A protein surface made of methionines, prolines and aromatic rings, with a histidine, a serine and an aspartate among them, poses two chemical problems at once. A binder has to cover the greasy parts while finding partners for the polar groups it buries along the way. Here that surface belongs to a DUF1566 domain-containing protein from Celeribacter baekdonensis, and the binder is a nanobody. All the structures and binding effects that follow are computed predictions, not measurements.

The target sequence: MTDQTSGLVWQRCAVGMEWAANESRCIGEPEGLDLNAAHDAAANAAGGWRVPTGAELETLLFDTCEGPKIDSTAFPNISSSDFGDGANFWTSTEAMPGMFYYFEFMHGYVDMHSPGFTLSALLVRDQ

The starting nanobody: EVQLQESGGGLVQAGGSLRLSCAASGRTFSIYEMGWFRQAPGKEREFVAEINLDDGRTYYADSVKGRFTISRDNAKNTVYLQMNSLKPEDTAVYYCAADLRGRHRYGYWGQGTQVTVSS

Predicted structure:
Amino acid sequence: MTDQTSGLVWQRCAVGMEWAANESRCIGEPEGLDLNAAHDAAANAAGGWRVPTGAELETLLFDTCEGPKIDSTAFPNISSSDFGDGANFWTSTEAMPGMFYYFEFMHGYVDMHSPGFTLSALLVRDQ
Amino acid sequence: EVQLQESGGGLVQAGGSLRLSCAASGRTFSIYEMGWFRQAPGKEREFVAEINLDDGRTYYADSVKGRFTISRDNAKNTVYLQMNSLKPEDTAVYYCAADLRGRHRYGYWGQGTQVTVSS
């Protein structure tokens, strides 16, 4: 697990994947989750994990020349770089009633969707 | 390049039912999801319901779950919102919106249709 910012501890893998320390990468495929399922996954993970706020997830945005807009050393395969598709991750921040922000790390943009839509989740906790 | 037209709004008594329609035209093959939103006077626009046109999955705001049903026609050009057990607080302008493949945002909107629920 990666300690990326002051006061925050991040899982290095999207929900549905597992960290392989001997390979320094995530194994498996990201699980597609609606927002309630992402919250449930965090609650079931034991240890105080939660879906990050928009402000928290924004701290992971990283200006790269090419590839995903995230620190690839800390998050070596969190993106969909194999297919060129964006990695889309839920936040817990409501953008408007019934719509929540999500981050797309391939291009580094923020948008919003209904919480019934299925995206990936990256979990965070306090130290 | 996608146009959306709502219809079916009107005045109805509390406890009654109403069915809204949203017809899509233009480059409809690009539409991934269609949804309904509403805006009451003095309030922010809010999400009501959505349907995925590929697999038919639906999702509803808690305030309407169990009372409203979103559906689609066989051609996937029209979606419907069946509104049952209407309450005065359902009074709003109802908007249809479309989410196109690739970006996952509701970028196309209809002009809205007024629903008024009297006590």

Residues are numbered sequentially along each chain, not by an antibody scheme. At the start, the nanobody's framework lies against the target's loop from M96 to M99, CDR1 and CDR2 meet the stretch from H113 to F117, and CDR3 reaches strand residues including Y102, Y109 and D111. Each mutant is built on the working design, the best so far, and compared with it.

The first replacement is F29S, in CDR1, where the phenylalanine has no steady contact with the target. This mutant is predicted to gain affinity and becomes the working design. The serine makes no steady contact either, so the interface offers no direct explanation.

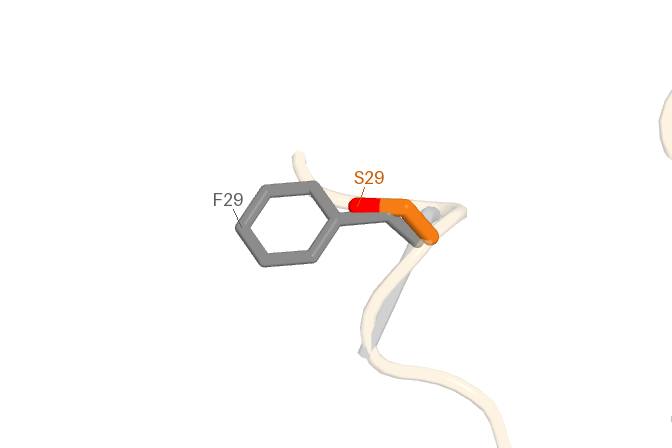
F29S, with the old side chain gray and the new one orange; target residues, blue in these close-ups, are too distant to appear here. In every panel, a dashed line is a polar contact in that particular model; a bond that most other predictions lack is treated as absent in the text.

R57W changes a CDR2 arginine that only grazes the target's G116. It probably leaves the binder holding less tightly, and is set aside. The tryptophan does rest on G116, but the binder's D99 and Y106 lose their contacts with the target's H113, and its R45 leaves M96. Those losses may outweigh the contacts gained.

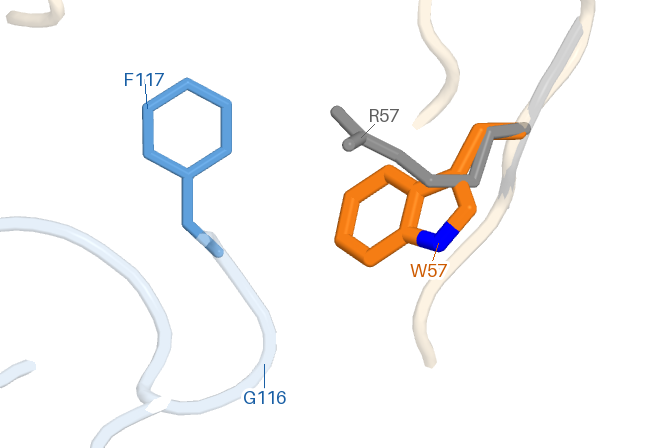
R57W beside the target's G116 and F117.

The next mutant combines R57W with Y59D, replacing a CDR2 tyrosine that lies against the target's P115 and G116. The modelled interaction is strengthened, and both replacements are kept. The pose shifts: D59 hydrogen-bonds to the target's S114 and the backbone of G116, while W57 now covers H113, G116 and F117, and CDR1 gives up its packing on F117. Since R57W alone fared worse, the short aspartate plausibly lets the binder settle where the large ring is useful.

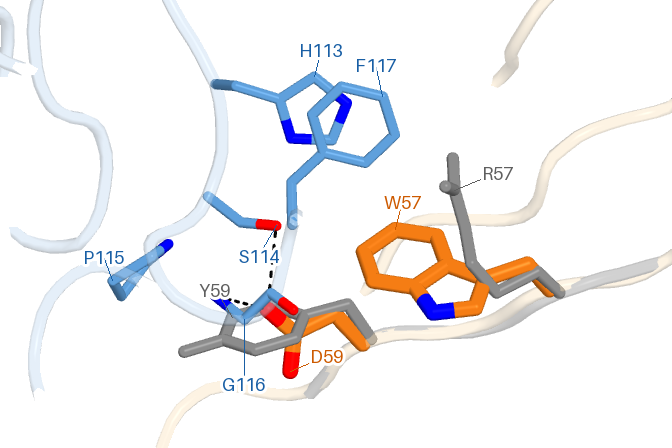
R57W and Y59D with the target's loop region from H113 to F117.

G102Y puts a tyrosine in place of a CDR3 glycine that brushes the target's Y109. Against the working design, its predicted binding is judged far worse. The new ring finds no steady partner. Glycine can adopt backbone shapes that other residues resist, and CDR3 may need one here.

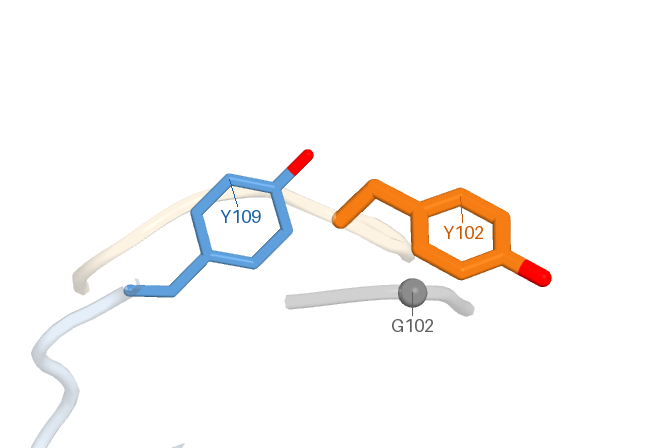
G102Y near the target's Y109.

D99A trims a CDR3 aspartate that bonded to the target's H113 at the start but now has no steady contact. The mutant is expected to gain affinity, and it becomes the working design. The alanine makes no steady contact, and the binder's E33 even loses a hydrogen bond to H113. Removing an unpartnered charge could help, but the contacts do not account for the gain.

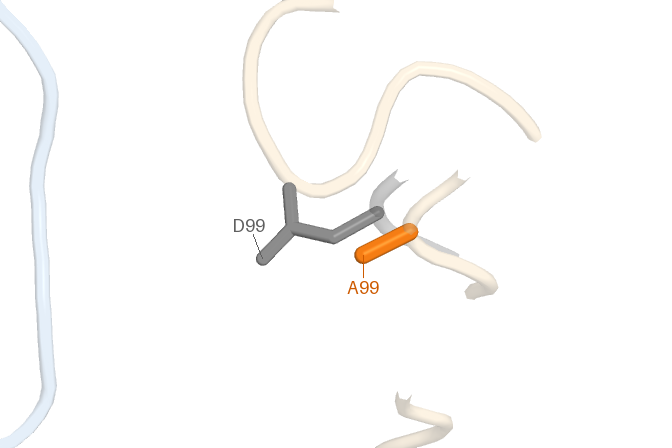
D99A, with no target residue close enough to draw.

W57G and Y106F come together. The tryptophan covers the target's H113, G116 and F117, and the CDR3 tyrosine sits on M99 and M112. The pair probably loosens binding, and is dropped. G57 only skims F117, while F106 keeps M99 but loses M112. Both positions give up nonpolar contact, so neither can be blamed alone.

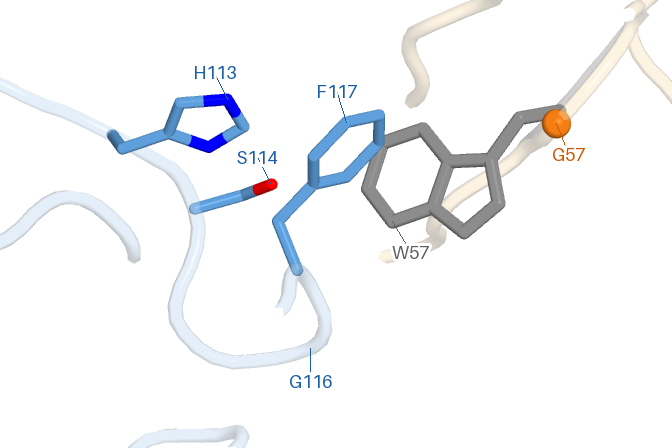
W57G with the target's H113, S114, G116 and F117.

G102Y is tried again, now with A99 in place and the glycine making no steady target contact. The computed interaction is greatly weakened. The tyrosine again finds no partner, and the binder's R105 loses contacts with the target's D111, M112 and H113. This fits the idea that the glycine matters through the shape of CDR3.

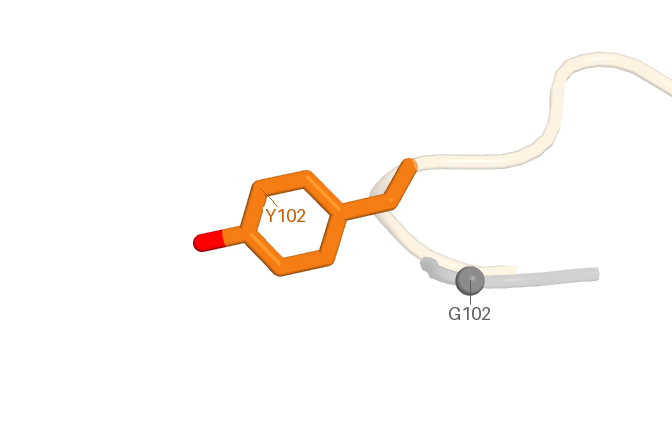
G102Y on the newer working design, with no target residue near enough to show.

Another mutant pairs W57R, returning the tryptophan on the target's H113, G116 and F117 to arginine, with R103S, at a CDR3 arginine that only brushes D111. Its predicted binding is judged far worse than the working design's. R57 merely grazes the target's F117 and T118, while S103 touches D111 as lightly as before. The missing ring is the likelier cause, though the two changes are not separated.

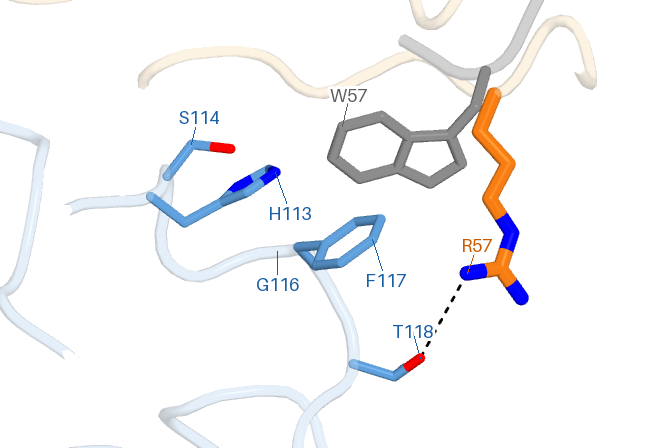
W57R with the target's H113, S114, G116, F117 and T118.

R103Y alters only that lightly engaged arginine near the target's D111. The mutant is predicted to keep about the same affinity, and the working design stays as it is. The tyrosine has no steady contact, which suggests that the arginine adds little in this pose, although it began with a salt bridge to D111.

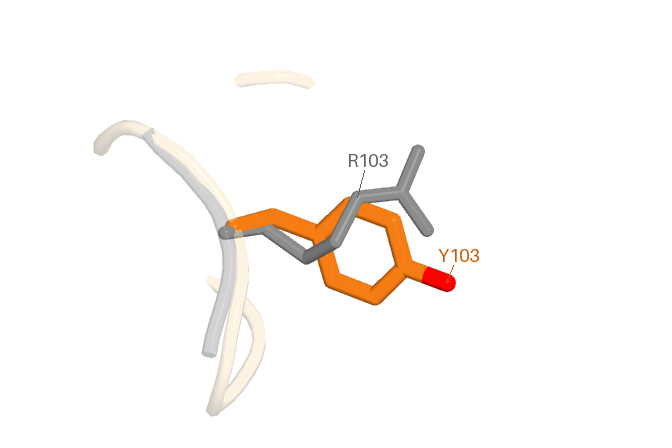
R103Y, with no target residue within drawing distance.

W57L swaps the ring over the target's H113, G116 and F117 for a smaller, branched hydrocarbon. It probably leaves the binder holding far less tightly. The leucine makes no steady contact at all. With the tryptophan's role now tested alone, greasiness seems insufficient: spanning these residues appears to take a broad, flat side chain.

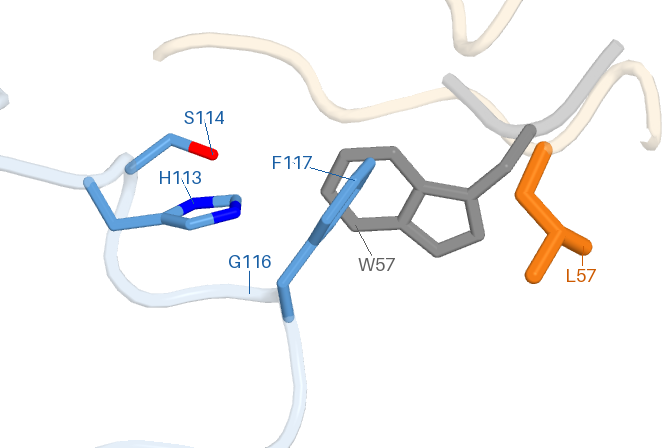
W57L with the target's H113, S114, G116 and F117.

E33N replaces a CDR1 glutamate at the fringe of the target's H113 with a shorter, neutral amide. In the model, the interaction is greatly weakened. The asparagine is just as marginal a contact, but the binder's R105 loses its hold on H113 and the backbone of M112. The negative charge may help position that arginine or suit the nearby histidine.

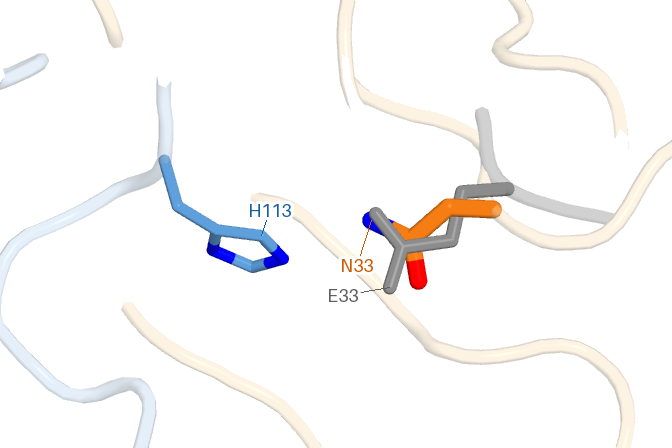
E33N near the target's H113.

E33L changes the same glutamate, together with R105Y. The CDR3 arginine lies on the target's D111 and H113 and makes backbone hydrogen bonds with D111 and M112. Predicted binding is judged far worse. The mutant has no reliable pose, so its contacts cannot be read. Losing the acid, the well-connected arginine or both could be responsible.

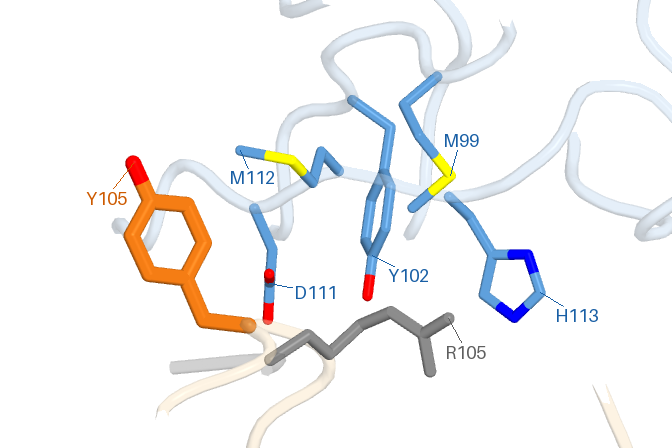
R105Y with the target's M99, Y102, D111, M112 and H113.

E50S and H104Y alter two hydrogen-bonding residues: the CDR2 glutamate bonds to the target's H113 and S114, and the CDR3 histidine to the backbone of V110. This mutant is expected to lose a great deal of affinity. It cannot be placed on the target with confidence. Serine may be too short and tyrosine too bulky to keep those bonds, but their separate effects are unknown.

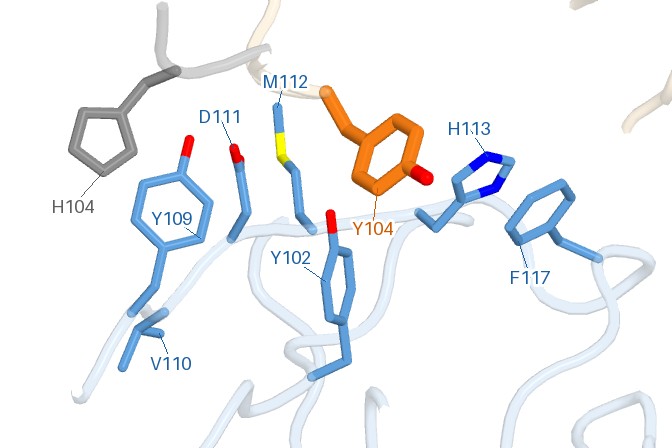
H104Y laid onto the earlier pose, with the target's Y102, Y109 to H113, and F117.

Y106V shrinks the tyrosine that rests on the target's M99 and M112. It probably leaves binding far weaker. No dependable pose emerges. Methionine side chains pack well against aromatic faces, and valine likely lacks the reach and surface to cover this pair.

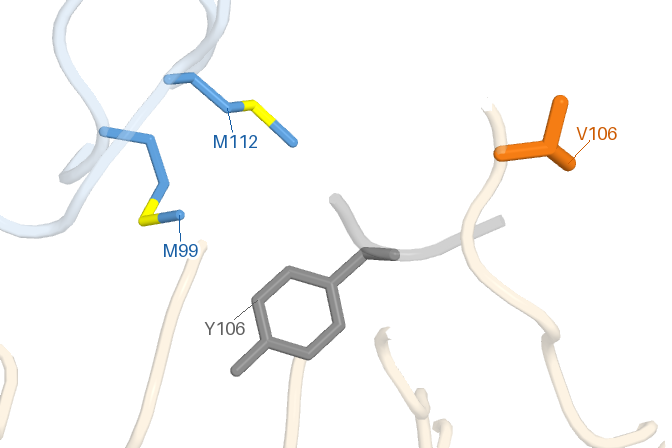
Y106V laid onto the earlier pose, beside the target's M99 and M112.

D59S replaces the aspartate that bonds to the target's S114 and the backbone of G116. The predicted interaction is greatly weakened. Serine keeps a bond to S114 but loses G116, and the binder's R105 loses contacts along D111 to H113. A carboxylate can accept hydrogen bonds through two oxygens, which may steady the whole pose in a way that one hydroxyl cannot.

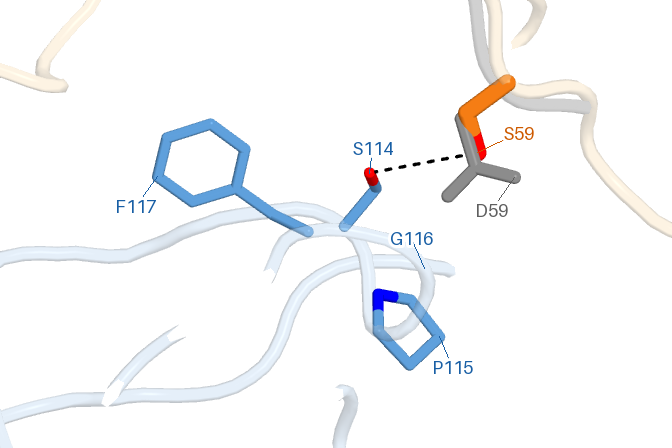
D59S with the target's S114, P115, G116 and F117.

E33D shortens the glutamate at the edge of the target's H113 by one carbon and retains its charge. Its predicted binding is judged better, and it becomes the working design. The aspartate still only grazes H113, but the binder's E50 gains a hydrogen bond to the backbone of S114. Aspartate and asparagine are nearly the same size, so their opposite outcomes point to charge, with the shorter acid perhaps leaving E50 more room.

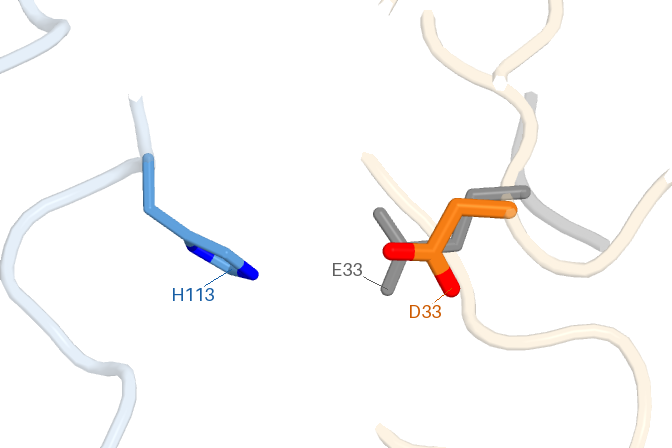
E33D near the target's H113.

R103Y returns alongside Y106M, changing the arginine that brushes the target's D111 and the tyrosine on M99 and M112. The mutant is predicted to lose much of its affinity, and is dropped. Its pose is too uncertain to interpret. R103Y was about neutral on an earlier working design, so suspicion falls on trading the ring at 106 for a flexible chain.

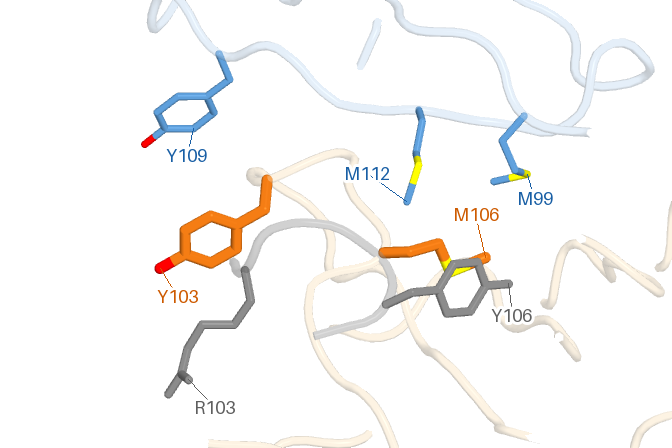
R103Y and Y106M with the target's M99, Y109 and M112.

The best design overall carries F29S, E33D, R57W, Y59D and D99A. It is predicted to bind far better than the starting nanobody, with a confidently modelled interface.

Its sequence: EVQLQESGGGLVQAGGSLRLSCAASGRTSSIYDMGWFRQAPGKEREFVAEINLDDGWTDYADSVKGRFTISRDNAKNTVYLQMNSLKPEDTAVYYCAAALRGRHRYGYWGQGTQVTVSS

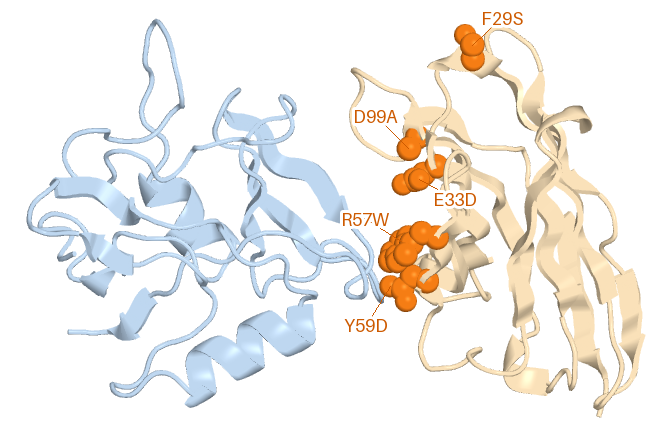
The final complex, with the target pale blue, the binder pale orange and the side chains that differ from the start shown as orange spheres.

For this target, the predictions favor aromatic cover on two patches: tryptophan at binder position 57 over the target's H113, G116 and F117, and tyrosine at 106 over M99 and M112. The tryptophan pays off in company with aspartate at 59, which bonds to the target's S114 and G116. The binder's E50 supplies hydrogen bonds to H113 and S114, and its H104 and R105 engage the strand from V110 to H113, though these three were only changed in pairs with other replacements. Framework residues F37 and E44 to F47, never varied, hold the target's M96 to M99 loop.

Away from the main contacts, the predictions favor an acid at binder position 33, preferably aspartate, along with serine at 29, alanine at 99 and glycine at 102, while 103 accepts arginine or tyrosine. They argue against giving up the ring at 57 or 106, neutralizing the acid at 33 or 59, and putting a bulky ring at 102.